The binder, a nanobody, covered a largely polar surface of a MerR family transcriptional regulator from Flavobacteriia. This surface comprised a short, partly acidic loop and the exposed side of a long helix. All structures and binding effects described here were computed, and none was measured.

Target sequence, possibly a single domain of the protein: MKKPTVISIQQFCTHYDIPPSFIESLSDFDIIEIIVDDQKYIDVNQITIIEKMIRLHYDLNVNFEGLDVILNLLSRIENLQNEINSLHNKLDFHNHNLLT

Starting nanobody: QVQLVESGGGLVQAGGSLTLSCVASGRISRNYTFGWFRQAPGKEREFVAAIVWGDGYTNYADSVKGRFTISRDDAKNTVYLQMNSLKPEETAVYYCAARFSLIGTSDPDEYSYWGQGTQVTVSS

Backbone model:
């Protein structure tokens, strides 16, 4: 089992000067995962997406329903990009086999 | 936080079929991706298939496309791998894995939760 690197919600929210209720709301909309142990933590691999959600919510007034839609759209774009890259790798492999 | 238990492995003749199950417990949400990986003796874990829980978006390794189907049952919190036309080289321990992401990946290091594995043996 891989041990994640985590930060407590209290530490995170103090650093970014945001209310803990914002993190709880992200979790309620399934935008992030909260890890519950002796207290509540987030995996540091989620910091980049949370920073984006902070900007969208506080700077651009996107509500949580909108944050959820944006996350889904960005993830679909990444899935398509990954498929494009995979297809390019297959073409390179086939071209190598044809030349040899 | 998610716990995964695989079942359904066993011995099957080449060309046969087998269905693996992965029961998830804990909080399952639409933003989890579940994957199947396999590991033959002396080899690294190999990606087989992944499914996004919420929308059912699937990815398959090229070696299994058209023969294997990944699916899920919301009511049972269960992910399935239907394996058809099995080959002897597909003998391996099959692992269920999960990550909190809408993006399926073939990199096992990106998955945070793992089951114990179930043995599949394909005889010639």
């Amino acid at each position: 089992m891989k041990k994640p690197t985590v930060i407590s919600i209290q530490q995170f929210c103090t650093h970014y000067d945001i209310p803990p209720s914002f993190i709880e709301s992200l979790s309620d909309f399934d935008i992030i995962e909260i890890i519950v142990d002796d207290q509540k933590y987030i995996d540091v691999n989620q910091i980049t997406i949370i920073e984006k959600m902070i900007r969208l919510h506080y700077d651009l007034n996107v509500n949580f329903e909108g944050l959820d839609v944006i996350l889904n759209l960005l993830s679909r774009i990444e899935n398509l990009q990954n498929e494009i890259n995979s297809l390019h790798n297959k073409l390179d492999f086939h071209n190598h086999n044809l030349l040899t | 936080q998610v716990q995964l238990v695989e079942s359904g492995g066993g011995l099957v003749q080449a060309g046969g079929s087998l269905t693996l199950s992965c029961v998830a417990s804990g909080r399952i949400s639409r933003n989890y991706t579940f994957g199947w990986f396999r590991q033959a003796p002396g080899k690294e874990r190999e990606f087989v298939a992944a499914i996004v829980w919420g929308d059912g978006y699937t990815n398959y390794a090229d070696s299994v496309k058209g023969r294997f189907t990944i699916s899920r049952d919301d009511a049972k919190n269960t992910v399935y791998l239907q394996m058809n036309s099995l080959k002897p080289e597909e003998t391996a321990v099959y692992y269920c894995a999960a990550r909190f992401s809408l993006i399926g990946t073939s990199d096992p290091d990106e998955y945070s939760y793992w089951g114990q594995g179930t043995q599949v043996t394909v005889s010639s």

Residues are numbered sequentially along each chain, without an antibody numbering scheme. In the starting model, the nanobody's CDR1 and Phe100 of its CDR3 met the target loop around Asp30 to Glu33. Its CDR2 and CDR3 residues 102 and 103 lay along the target helix, which presented Asp68 through Lys90. Each step edited the baseline, meaning the best design up to that point.

## Step 1: N31R

Relative to the starting design, the variant with N31R in CDR1 was predicted to bind better. Asn31 had packed against the target's Asp30 and hydrogen-bonded to its backbone. Arg31 kept these interactions and also reached the target helix, packing on Leu71 and hydrogen-bonding to Asn72. The longer side chain apparently bridged loop and helix, and its charge may have suited the acidic surroundings. The edit was carried forward.

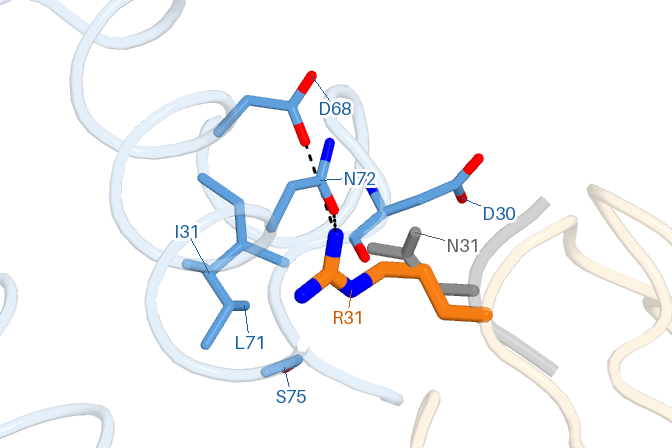
N31R, with the old side chain in gray, the new one in orange and target residues, including Asp30, Asp68, Leu71 and Asn72, in blue. Dashes in these pictures mark polar contacts in a single prediction; only those that persist from model to model count as bonds in the text.

## Step 2: Y113W

When introduced into CDR3, Y113W impaired predicted binding. Like the tyrosine, Trp113 packed on and hydrogen-bonded to the target's Glu33, and it additionally touched Ile35. The contacts did not explain the decline, and Tyr113 was retained.

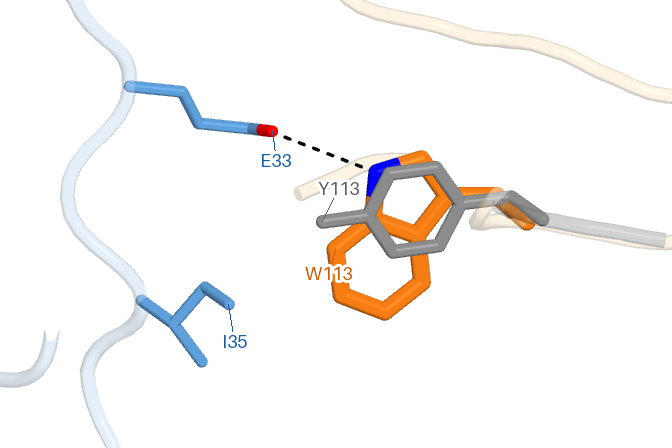
Y113W beside the target's Glu33 and Ile35.

## Step 3: F100L

The model suggested that F100L left affinity far lower than before. Phe100 in CDR3 had lain against the target's Ile31, Ile32 and Glu33. With leucine, the complex could not be modelled reliably, so no new contacts could be assigned. A flat ring may have fitted this loop better than a branched side chain. The edit was dropped.

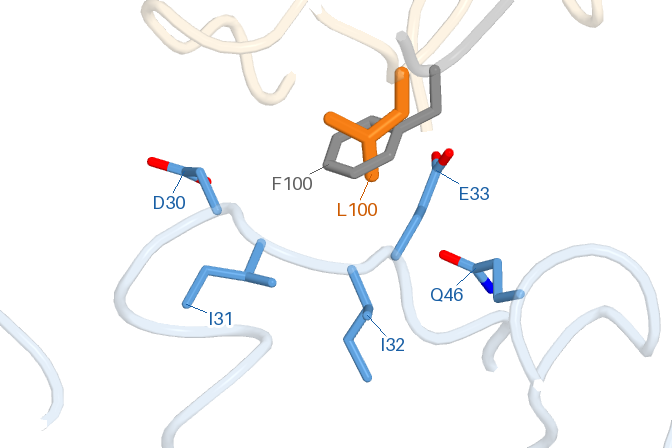
F100L with target residues Asp30 to Glu33 and Gln46.

## Step 4: G54R and L102D

Given G54R and L102D together, predicted binding rose. Gly54 in CDR2 had made no consistent contact, whereas Arg54 formed a salt bridge with the target's Asp68 and packed on Asn72. In CDR3, Asp102 gave up the leucine's packing on Asn72 but kept contact with Ser75 and the backbone hydrogen bond to Asn79.

The binder's Asp55 and Tyr57 also engaged the target's Arg76 and Asn79, respectively. This step alone could not apportion the gain, and both edits entered the baseline.

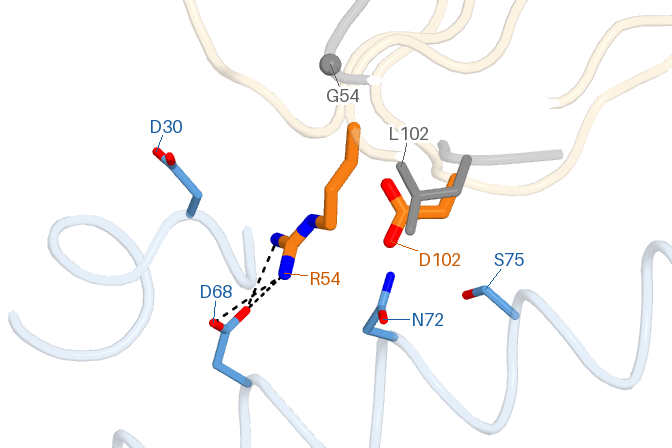
L102D and G54R with the target's Asp30, Asp68, Asn72 and Ser75.

## Step 5: R54N and I103V

Relative to the baseline, the variant combining R54N and I103V was predicted to bind better. Asn54 lost the salt bridge to the target's Asp68 and only grazed Asn72. Val103 in CDR3 packed on the target's Ser75 and Glu78, as isoleucine had. These contacts offered no clear reason for the gain, although they suggested that a salt bridge from position 54 was dispensable. Both edits were kept.

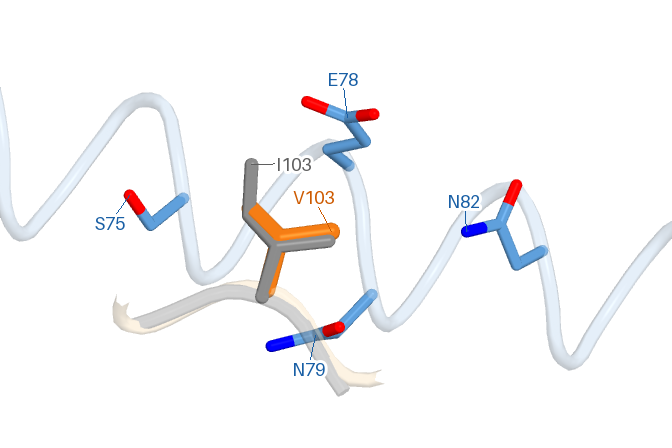
I103V with the target's Ser75, Glu78, Asn79 and Asn82.

## Step 6: V103T

When introduced into this binder, V103T weakened predicted binding. Threonine resembles valine in shape but carries a hydroxyl in place of one methyl group. Thr103 still packed on the target's Glu78, but it lost Ser75 and gained no hydrogen bond. A nonpolar group therefore seemed better suited to this patch of helix, and Val103 stayed.

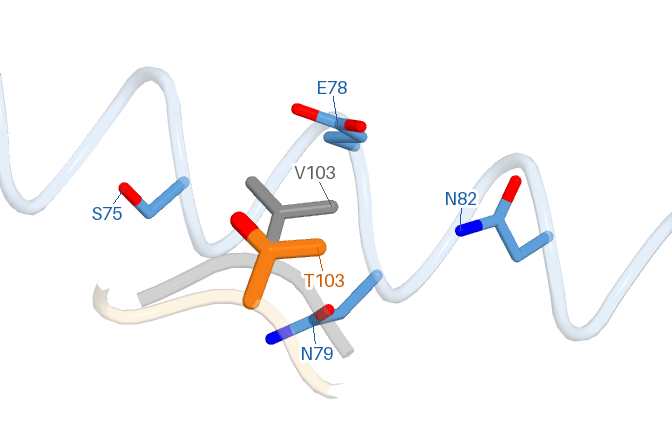
V103T with the target's Ser75, Glu78, Asn79 and Asn82.

## Step 7: R30N and V103L

The model suggested that R30N with V103L left affinity lower than before. The binder's Arg30 in CDR1 had only brushed the target's Asp30, and Asn30 made no lasting contact. Leu103, like threonine, kept the target's Glu78 but lost Ser75. Leucine branches farther from the backbone than valine or isoleucine and may have fitted less closely, though its effect could not be separated from that of R30N. Neither edit was kept.

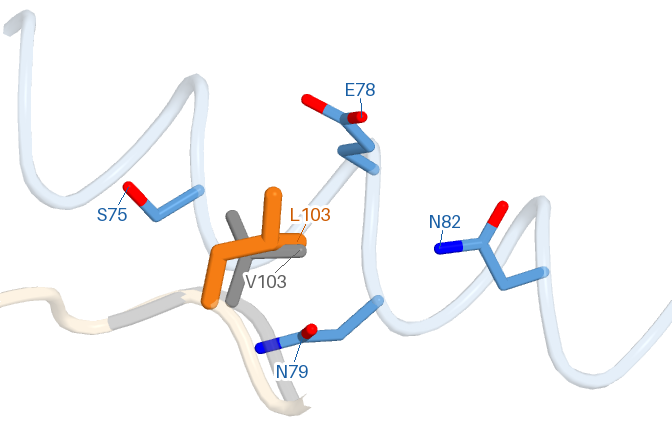
V103L with the target's Ser75, Glu78, Asn79 and Asn82.

## Step 8: Y57R and Y113F

Given Y57R and Y113F, predicted binding dropped sharply. Tyr57 in CDR2 had packed on the target's Asn79 and hydrogen-bonded to its backbone and to Glu83. Arg57 still packed on and hydrogen-bonded to Asn79 but lost Glu83. Phe113, lacking a hydroxyl, packed on the target's Glu33 without a hydrogen bond.

The salt bridges from the binder's Asp55 and Asp62 to the target's Arg76 and Lys90 also disappeared. Either edit could have driven the decline, and both tyrosines were retained.

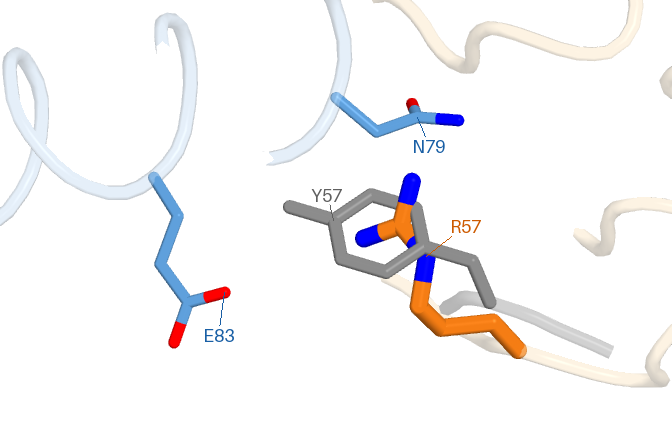
Y57R beside the target's Asn79 and Glu83.

## Step 9: R31H and D55E

Relative to the baseline, the variant with R31H and D55E was expected to bind far worse. In the baseline, Arg31 hydrogen-bonded to the backbone of the target's Asp30, packed on Asp30 and Leu71, and formed a salt bridge with Asp68. The shorter His31 kept only the packing on Asp30. Glu55 preserved the salt bridge to the target's Arg76 and added packing there. Position 31 was thus the likelier cause, although it was not isolated. The pair was rejected.

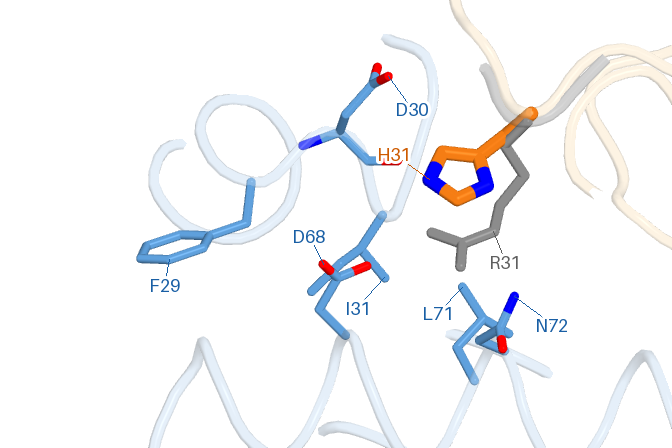
R31H with target residues including Asp30, Asp68 and Leu71.

## Step 10: R27M and F100Y

When introduced together, R27M and F100Y impaired predicted binding. Arg27 in CDR1 had made only marginal contact with the target's Val36, and Met27 had no stable partner. Tyr100 still packed on the target's Ile31 to Glu33 and added hydrogen bonds to Asp30 and the loop backbone. However, the binder's Gln1 lost its hold on Glu33, Ile35 and Val36. The new bonds may not have compensated for that loss or for the removal of a positive charge. Neither edit was adopted.

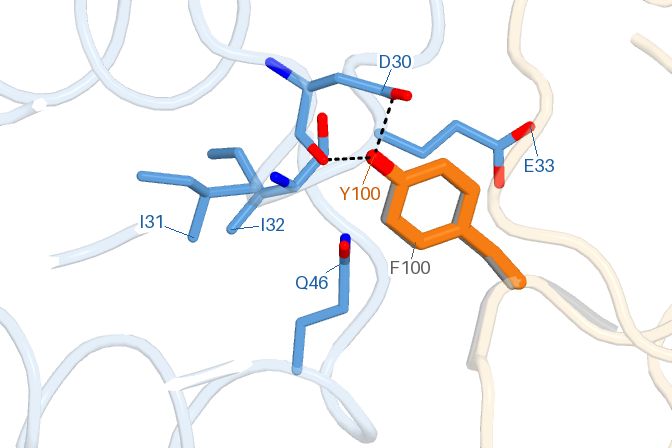
F100Y with target residues Asp30 to Glu33 and Gln46.

## Step 11: F100L

The model suggested that F100L, now made on the updated baseline, again left affinity far lower. This time contacts could be assigned. Phe100 had spanned the target's Asp30 to Glu33, whereas Leu100 missed Ile31, and the binder's Gln1 again came away from the target. This supported the inference that leucine was a poor substitute for a ring against this loop. Phe100 was retained.

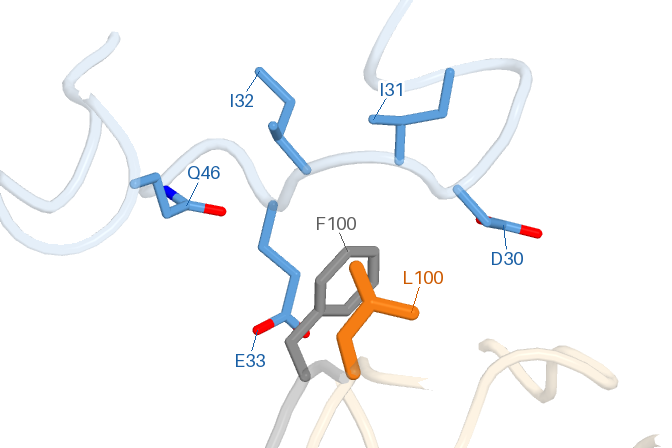
F100L with the target's Asp30, Ile31, Ile32, Glu33 and Gln46.

## Step 12: R31Y

Given R31Y alone, predicted binding fell steeply. Tyr31 packed on the target's Asp30 and Leu71 and hydrogen-bonded to Asp68, but it lacked the arginine's salt bridge and its bond to the Asp30 backbone. The binder's Tyr57 and Asp62 also lost contacts with Asn79 and Lys90 along the target helix. Reach alone appeared insufficient, and arginine's charge and hydrogen-bond donors probably mattered as well. Arg31 stayed.

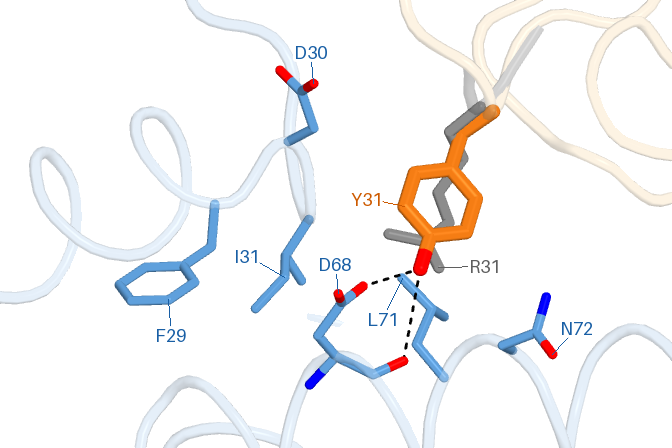
R31Y with target residues including Asp30, Asp68, Leu71 and Asn72.

## Step 13: D102L

Relative to the baseline, the variant with D102L, which restored the starting residue, was predicted to bind far worse. Leu102 kept the backbone hydrogen bond to the target's Asn79 and regained packing on Asn72 and Ser75, while the binder's Tyr57 lost its bond to the Asn79 backbone. The direct contacts did not account for so large a decline. Aspartate may have suited this polar surface near the target's Arg76, or helped to shape CDR3. It was retained, and the result suggested that L102D had contributed in step 4.

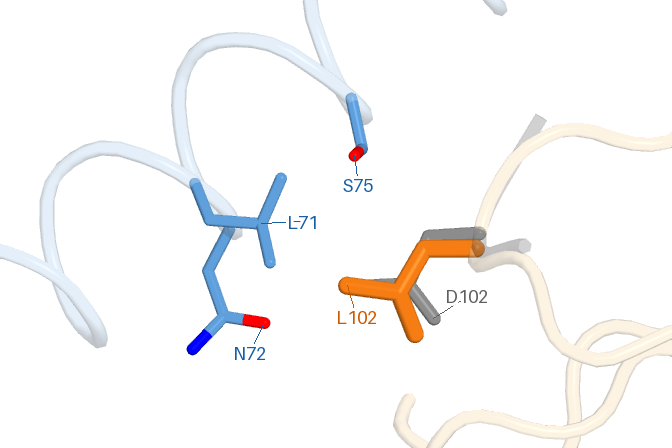
D102L with the target's Leu71, Asn72 and Ser75.

## Step 14: F100H and G104V

When introduced together, F100H and G104V had no appreciable effect on predicted binding. His100 packed on the target's Ile32 and Glu33 but not on Asp30 or Ile31, and the binder's Gln1 lost its contacts. Val104 kept the glycine's backbone hydrogen bond to the target's Asn79.

Because these losses resembled those seen with Leu100, they could not by themselves explain leucine's poor showing. Histidine's flat ring may have been an adequate substitute, or Val104 may have offset a loss. The baseline was unchanged.

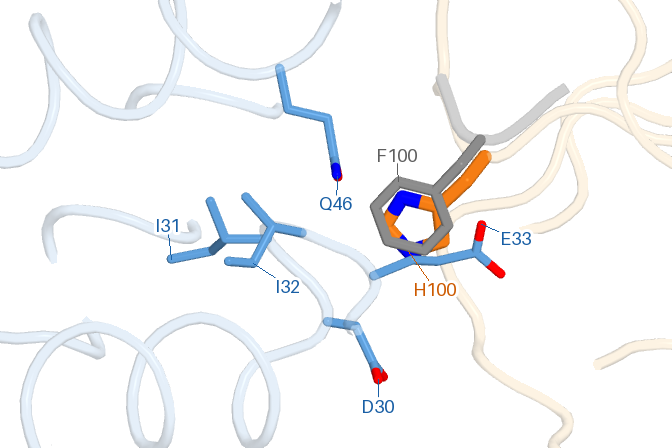
F100H with target residues Asp30 to Glu33 and Gln46.

## Step 15: D55F and Y57H

The model suggested that D55F with Y57H left affinity about where it was. Phe55 exchanged the salt bridge with the target's Arg76 for packing on Asn72, Ser75 and Arg76. His57 made only glancing contact with Asn79 and Glu83, while the binder's Arg31 gained hydrogen bonds to the target backbone at Phe29 and Asp68. These gains may have balanced the lost polar interactions. The pair was not carried forward.

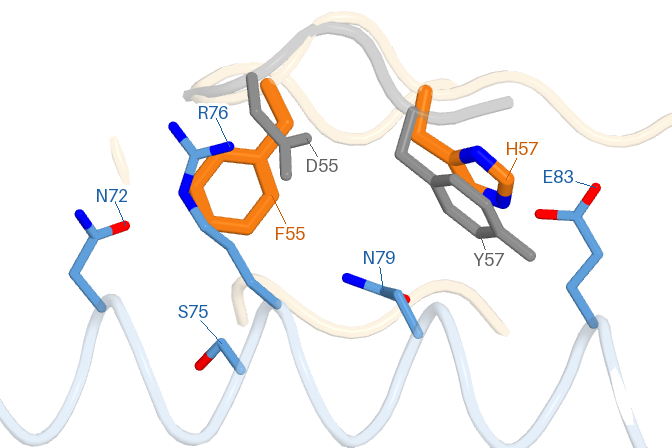
D55F and Y57H with the target's Asn72, Ser75, Arg76, Asn79 and Glu83.

## Step 16: R31Y and D102K

Given R31Y and D102K, predicted binding dropped markedly. Tyr31 packed on the target's Asp30, Ile31 and Leu71 but again replaced the Asp68 salt bridge with a hydrogen bond. Lys102 kept the backbone bond to the target's Asn79, hydrogen-bonded to Asn72 and packed on Ser75. R31Y had been strongly unfavorable by itself, so the effect of reversing the charge at 102 remained unknown. Both edits were discarded.

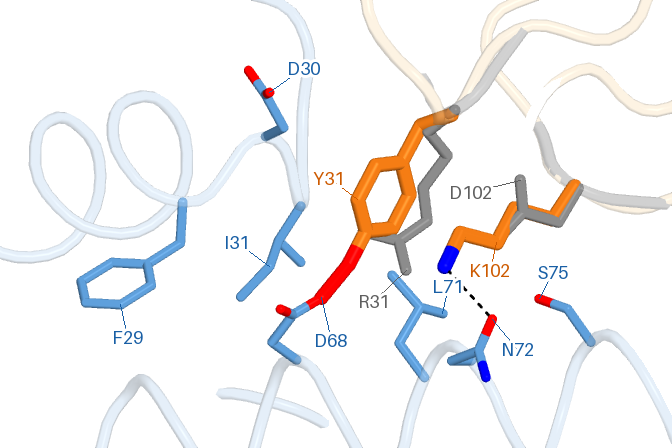
R31Y and D102K with target residues including Asp30, Asp68, Leu71, Asn72 and Ser75.

## Step 17: S29G and Y111R

Relative to the baseline, the variant with S29G and Y111R was expected to bind far worse. Ser29 in CDR1 had hydrogen-bonded to the target's Asp30, whereas Tyr111 in CDR3 had no regular target contact. The edited binder could not be placed on the target with confidence. Glycine may have loosened CDR1, or arginine may have disturbed the CDR3 fold, but neither explanation could be confirmed. The edits were not kept.

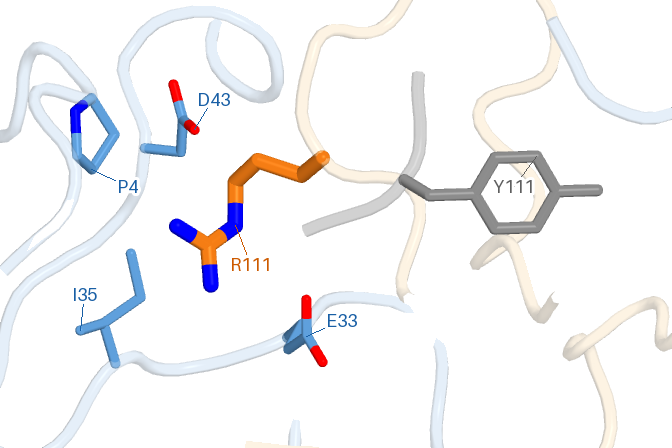
Y111R with the target's Pro4, Glu33, Ile35 and Asp43.

## The best design

The best design was the baseline reached in step 5, which differed from the start by N31R, G54N, L102D and I103V. It was predicted to bind far better than the starting nanobody, and its interface was modelled with confidence.

Its sequence was: QVQLVESGGGLVQAGGSLTLSCVASGRISRRYTFGWFRQAPGKEREFVAAIVWNDGYTNYADSVKGRFTISRDDAKNTVYLQMNSLKPEETAVYYCAARFSDVGTSDPDEYSYWGQGTQVTVSS

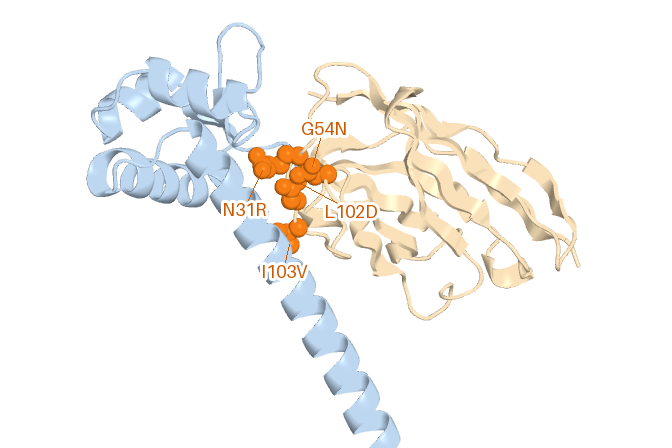
The whole final complex, with the target in pale blue, the binder in pale orange and side chains that differ from the start as orange spheres.

## What the predictions favored

At the target loop, the predictions favored arginine at binder position 31, long and positively charged enough to link the target's Asp30 with Asp68 and Leu71. They also favored a flat ring at binder position 100, with phenylalanine covering the loop most fully. Tyrosine was preferred at 113, where it hydrogen-bonded to the target's Glu33. The binder's Gln1, Ser29 and Tyr32 added polar contacts with this loop, though none was tested alone.

Along the target helix, the predictions favored aspartate at binder position 102 and a compact, nonpolar valine at 103 against the target's Ser75 and Glu78. Binder position 54 did not need a positive charge. The binder's Asp55 and Tyr57 engaged the target's Arg76, Asn79 and Glu83, although phenylalanine and histidine were tolerated there as a pair. In the framework, Asp62 paired with the target's Lys90.

The clearest residues to avoid in the binder were leucine at 100 or 102 and tyrosine at 31, followed by threonine at 103 and tryptophan at 113. Several of these added contacts yet lowered predicted binding, so the chemistry and shape of a side chain appeared to matter more than how much of the target it touched.